The target was the CRISPR-associated endoribonuclease Cas2 from Candidatus Lokiarchaeota archaeon.

Target sequence: MFIITYDISNEKRLKNIAKICESYLIRVQKSVFEGDLTKSQLHILQEKLTKTMDKEEDSIIIYFVARASFKRKKAYGKNVEDPYLII

Starting minibinder sequence: MSLVSLVRLAFKRAIREIPEIKNSKEARELMNNFKTTTVDVAKYALKEGEEVEDIKATARKMFKNAEYALKKYGFNVDEEKYKAIGKLLNQ

Computed backbone of the complex, before any changes:
Amino acid sequence: MFIITYDISNEKRLKNIAKICESYLIRVQKSVFEGDLTKSQLHILQEKLTKTMDKEEDSIIIYFVARASFKRKKAYGKNVEDPYLII
Amino acid sequence: MSLVSLVRLAFKRAIREIPEIKNSKEARELMNNFKTTTVDVAKYALKEGEEVEDIKATARKMFKNAEYALKKYGFNVDEEKYKAIGKLLNQ
Repeated sequence: MFIITYDISNEKRLKNIAKICESYLIRVQKSVFEGDLTKSQLHILQEKLTKTMDKEEDSIIIYFVARASFKRKKAYGKNVEDPYLII
Repeated sequence: MSLVSLVRLAFKRAIREIPEIKNSKEARELMNNFKTTTVDVAKYALKEGEEVEDIKATARKMFKNAEYALKKYGFNVDEEKYKAIGKLLNQ
């Protein structure tokens, strides 16, 4: 299970980063995506993200979380949705 | 037909044959984004020596994920027709 979070300083790059993530993962917050990825999916996703970002101004963090730990996720408030998982 | 060609064909048929996709620029753009991504993943997986059947399984899931994304954005896609097209990825 992967979680991607980002802080992108430019609106055009922000939009492009979100578009890239949407074809791999499920958006759970404005700049937070989660789901399962194959090794090949992760590789291509990382390649596209690093090509699109500005490494001086932007931050992208990818967490790998064991599935058992992820099942203990708690969510409160608006837009608590079932995760969409890609395998 | 090659696996990559089958992937392209499935997405192209969905765009051409499903009116809710064909007639919406937004839906076509979403489908094309998923098509490009699925092709890139399949090509990389083939290059890395992954088994064709595993790559097909991944492509089928990504094709299904595209349907989910369409519904999330409010497009009422004919599920039976979408599923029928997706069977191309079982070949």

Every structure and outcome here reflects a computational prediction of the interface, not a laboratory measurement.

## Step 1: T58H

T58H was flagged for a large predicted loss of affinity. The binder's T58, on helix 4, had only grazed target T38 and Q41, and with histidine there the binder could not be placed reliably. The ring may have been too bulky for the space. The starting design remained the incumbent.

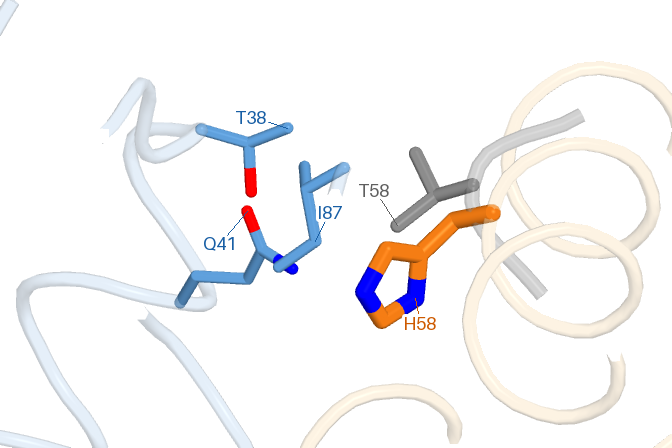
Binder edit T58H, with the old side chain gray, the new one orange, and target T38, Q41 and I87 blue. Throughout, dashed lines are the polar contacts of just the one model drawn; the text counts only contacts that most of the models share.

## Step 2: V41F

Judged against the incumbent, the V41F variant's predicted hold on the target was firmer. On binder helix 3, valine had rested against target S40, Q41 and I44, whereas phenylalanine met only S40 and Q41. The larger nonpolar face may have covered that patch better, though the contacts alone did not explain the gain. V41F was carried forward.

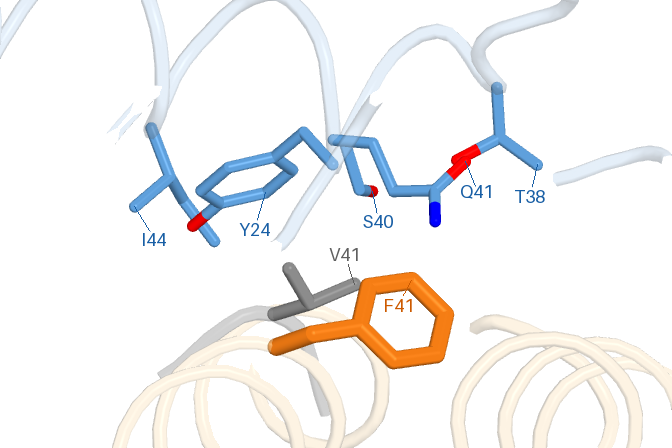
Binder edit V41F beside target Y24, S40, Q41 and I44.

## Step 3: F41Q

For the F41Q variant, predicted affinity fell far below the incumbent's. The binder's phenylalanine had lain against target S40 and Q41, but glutamine left no dependable binding arrangement. This suggested that the position needed a nonpolar side chain, even beside polar target residues. Phenylalanine stayed.

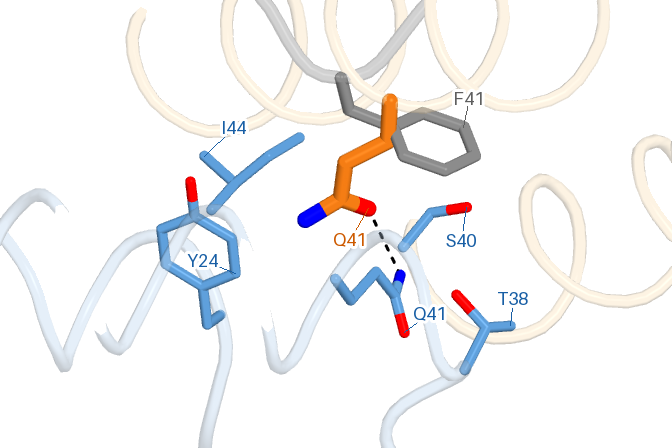
Binder edit F41Q with target Y24, S40, Q41 and I44.

## Step 4: T37N

T37N was flagged for a predicted affinity gain. On binder helix 3, threonine had hydrogen-bonded to target S23 and leaned on S23 and Y24. Asparagine kept those contacts, touched and hydrogen-bonded to target K48, and added a backbone hydrogen bond with Y24. Its longer reach and its amide, both donor and acceptor, probably suited this polar cluster.

Elsewhere, binder N33 gained a hydrogen bond to target S23, while binder D40 and M62 settled against target K48 and Y24, respectively. The incumbent became T37N/V41F.

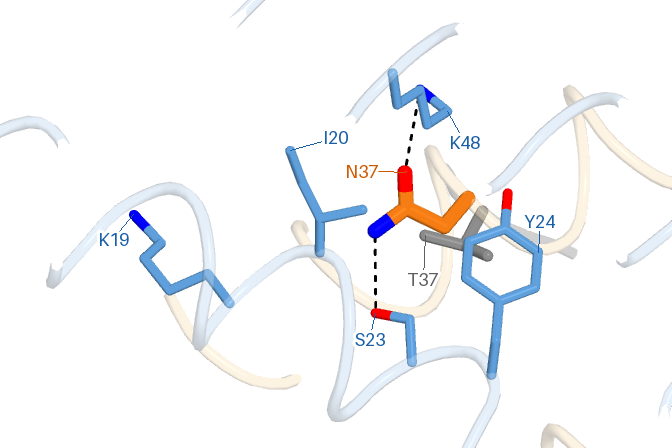
Binder edit T37N among target K19, S23, Y24 and K48.

## Step 5: M62I

Against the incumbent, the M62I variant's modelled hold was far looser. Methionine on binder helix 4 had rested on target Y24, but isoleucine only brushed S23 and Q41. Binder Y68 also lost contact with target I26 and P83. The shorter, branched side chain probably could not reproduce methionine's fit, and the edit was dropped.

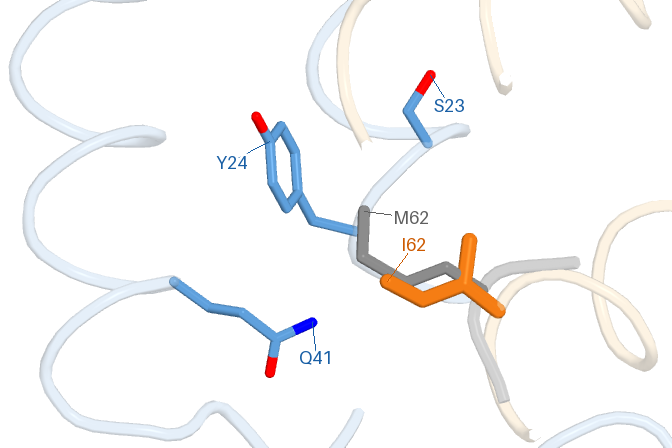
Binder edit M62I near target S23, Y24 and Q41.

## Step 6: F41V

For the F41V reversion, predicted affinity stayed about level with the incumbent's. Valine added target Y24 and I44 to the S40 and Q41 contacts, and binder M62 reached target Q41. Binder N37 traded its backbone hydrogen bond with target Y24 for a side-chain one.

However, binder N33 and N65 lost their packing against target K19 and I26, respectively, perhaps offsetting the additions. Phenylalanine stayed, although its earlier advantage was no longer evident with N37 present.

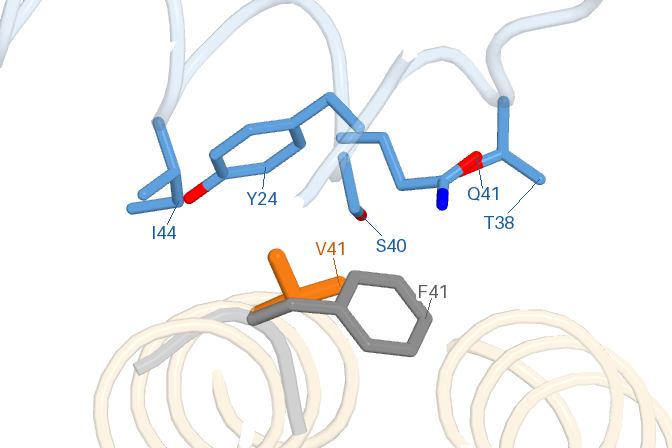
Binder edit F41V beside target Y24, S40, Q41 and I44.

## Step 7: F34A

F34A was flagged as making little difference to predicted affinity. The ring on binder helix 3 had covered target E22 and S23, while alanine scarcely reached S23. Binder Y73 moved against target E22, and binder N65 left target I26. The ring appeared dispensable despite its contacts, but the edit was not adopted.

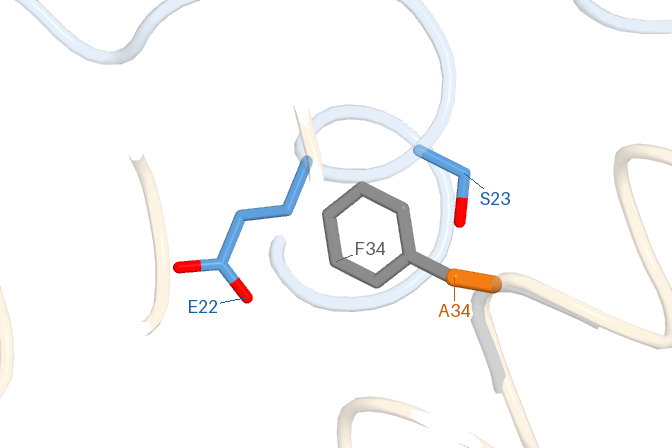
Binder edit F34A next to target E22 and S23.

## Step 8: L30Y

The L30Y variant's computed hold was neither firmer nor looser than the incumbent's. At this position on binder helix 3, leucine and tyrosine both merely skimmed target E22, suggesting a tolerant spot at the rim. Binder Y73 gained packing against target E22, while binder Y68 lost target P83. Leucine was retained.

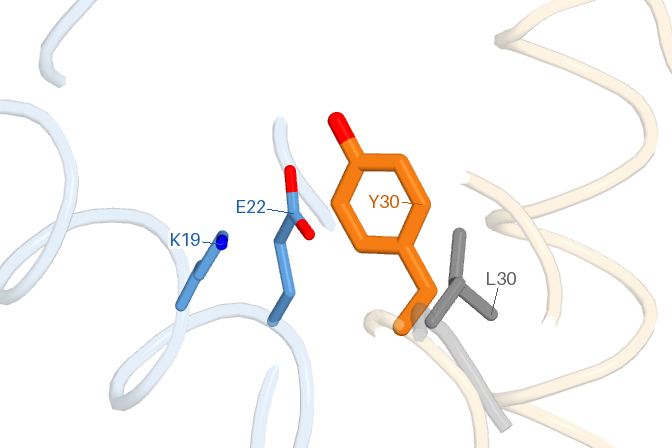
Binder edit L30Y near target K19 and E22.

## Step 9: Y68F

For the Y68F variant, expected affinity stayed roughly level. Tyrosine on binder helix 4 had lain against target I26 and P83, whereas phenylalanine, lacking the hydroxyl, made no lasting contact. Binder N65 also lost target I26. These contacts apparently contributed little, and the incumbent stood.

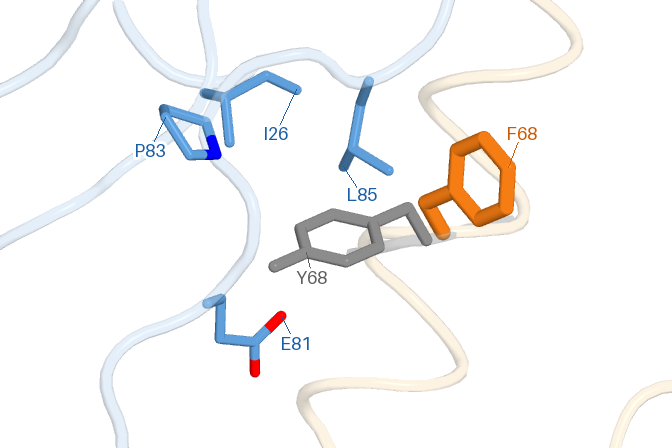
Binder edit Y68F with target I26, E81, P83 and L85.

## Step 10: T58S

T58S was flagged as roughly neutral for predicted affinity. The binder's threonine now sat against target Q41, while serine only grazed T38 and Q41. Binder M62 picked up target S23, and binder Y68 lost target P83. Alongside T58H, this suggested that the position tolerated shrinking better than added bulk. Threonine stayed.

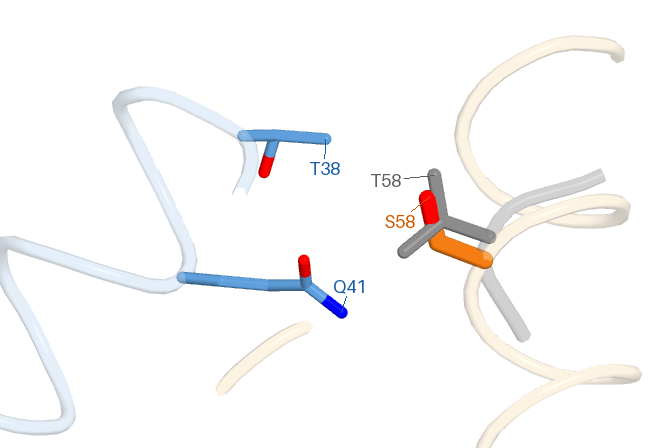
Binder edit T58S beside target T38 and Q41.

## Step 11: A69V

Judged against the incumbent, the A69V variant's predicted hold was firmer. Alanine on binder helix 4 had made no persistent target contact, and valine only brushed target E22. Binder Y68 gained target I86 and lost P83, while binder N65 lost target I26.

These contacts offered no clear explanation, though the larger nonpolar side chain may have adjusted how the helix sat. The incumbent became T37N/V41F/A69V.

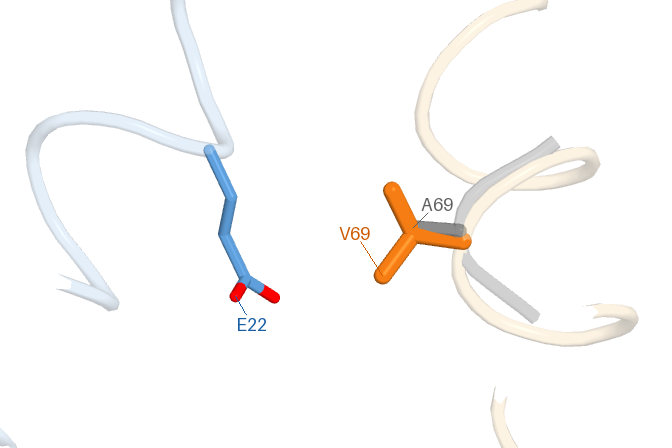
Binder edit A69V near target E22.

## Step 12: D40M

For the D40M variant, predicted affinity fell sharply relative to the incumbent. Aspartate on binder helix 3 had both touched target K48 and formed a salt bridge with it. Methionine lay against target I44 and K48 but could not pair with the lysine's charge, and binder Y68 lost target I86. Nonpolar contact seemed a poor substitute for the salt bridge, and the edit was rejected.

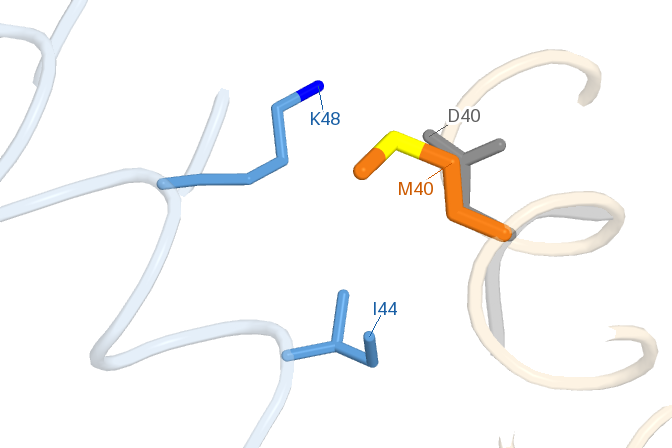
Binder edit D40M beside target I44 and K48.

## Step 13: M62L

M62L was flagged for a predicted affinity loss. Leucine still met target Y24, as methionine had, though binder Y68 lost target I86. Simply touching Y24 was apparently not enough. With both branched replacements faring worse, methionine's length and flexibility probably mattered, and it stayed.

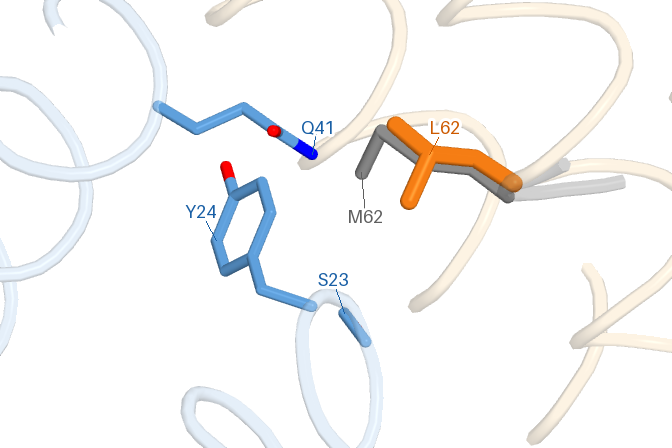
Binder edit M62L with target S23, Y24 and Q41.

## Step 14: F41I

Compared with the incumbent, the F41I variant's modelled hold was looser. Isoleucine kept target S40 and Q41 and added Y24 and I44. Binder N37 switched from a backbone to a side-chain hydrogen bond with target Y24, while binder M62 lost that tyrosine. Isoleucine may have disturbed the methionine's fit, and the edit was dropped.

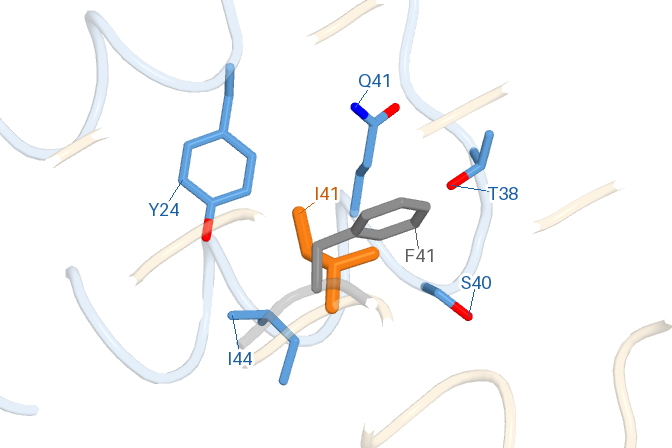
Binder edit F41I among target Y24, S40, Q41 and I44.

## Step 15: F41V

For F41V, now made with binder V69 present, predicted affinity rose above the incumbent's. Like isoleucine, valine added target Y24 and I44 to S40 and Q41, with the same hydrogen-bond switch at binder N37. Here, though, binder M62 kept target Y24 and gained Q41, and binder K72 formed a salt bridge with target E81.

That bridge had not been among the gains in step 6 and may explain the different outcome. The reversion was kept, making T37N/A69V the incumbent.

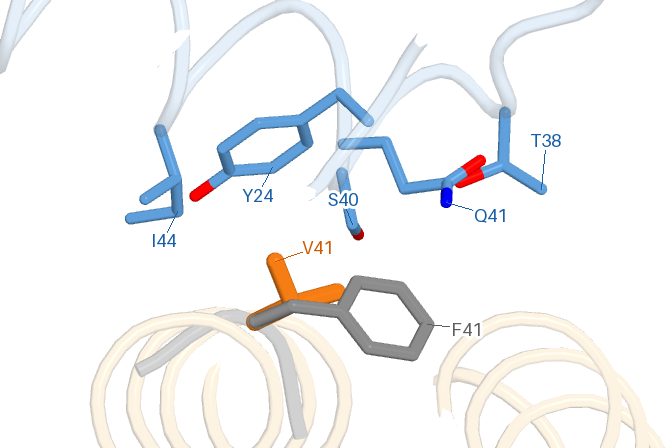
Binder edit F41V with target Y24, S40, Q41 and I44.

## Step 16: V7I

V7I was flagged as leaving predicted affinity about the same. Neither side chain at this position on binder helix 1 made sustained contact with the target, so the small increase in bulk probably had little effect on the interface. The incumbent was unchanged.

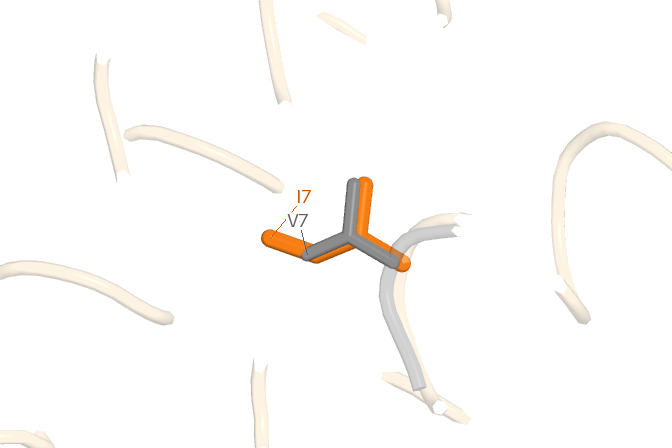
Binder edit V7I, with no target residue close enough to be drawn.

## The resulting design

The best design was T37N/A69V, with predicted binding far better than the start's.

Final sequence: MSLVSLVRLAFKRAIREIPEIKNSKEARELMNNFKTNTVDVAKYALKEGEEVEDIKATARKMFKNAEYVLKKYGFNVDEEKYKAIGKLLNQ

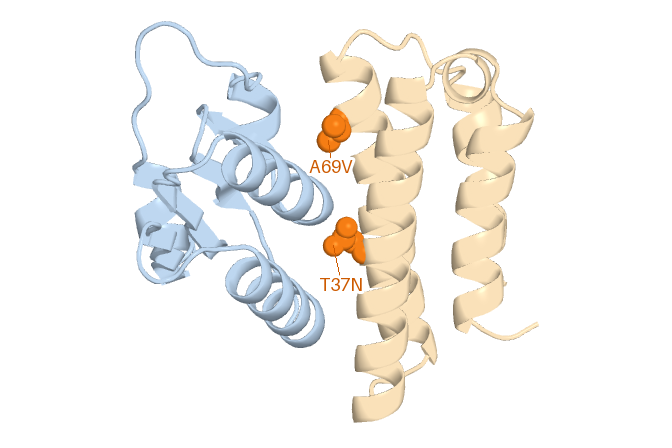
The final complex, with the target pale blue, the binder pale orange, and the side chains changed by T37N/A69V as orange spheres.

## What the predictions favored

The confidently modelled interface rested mainly on binder helices 3 and 4. On helix 3, the predictions favored an amide at position 37, hydrogen-bonding to target S23, Y24 and K48, and a negative charge at 40 to pair with K48. Binder position 41 called for a nonpolar side chain whose best shape depended on the other edits: phenylalanine led in the starting design, but valine led alongside N37 and V69.

On helix 4, they favored flexible methionine at 62 against target Y24, a small residue at 58, and valine over alanine at 69. Binder Y44 lay against target S40, H43 and I44, while binder E50, K72 and Y73 made polar links to target S40, E81 and E22, respectively. Those binder positions were never edited, so their importance remained untested.

Single edits at binder positions 7, 30, 34 and 68 made little difference. The predictions argued against histidine at 58, glutamine or isoleucine at 41, branched replacements at 62, and trading the salt bridge at 40 for nonpolar contact.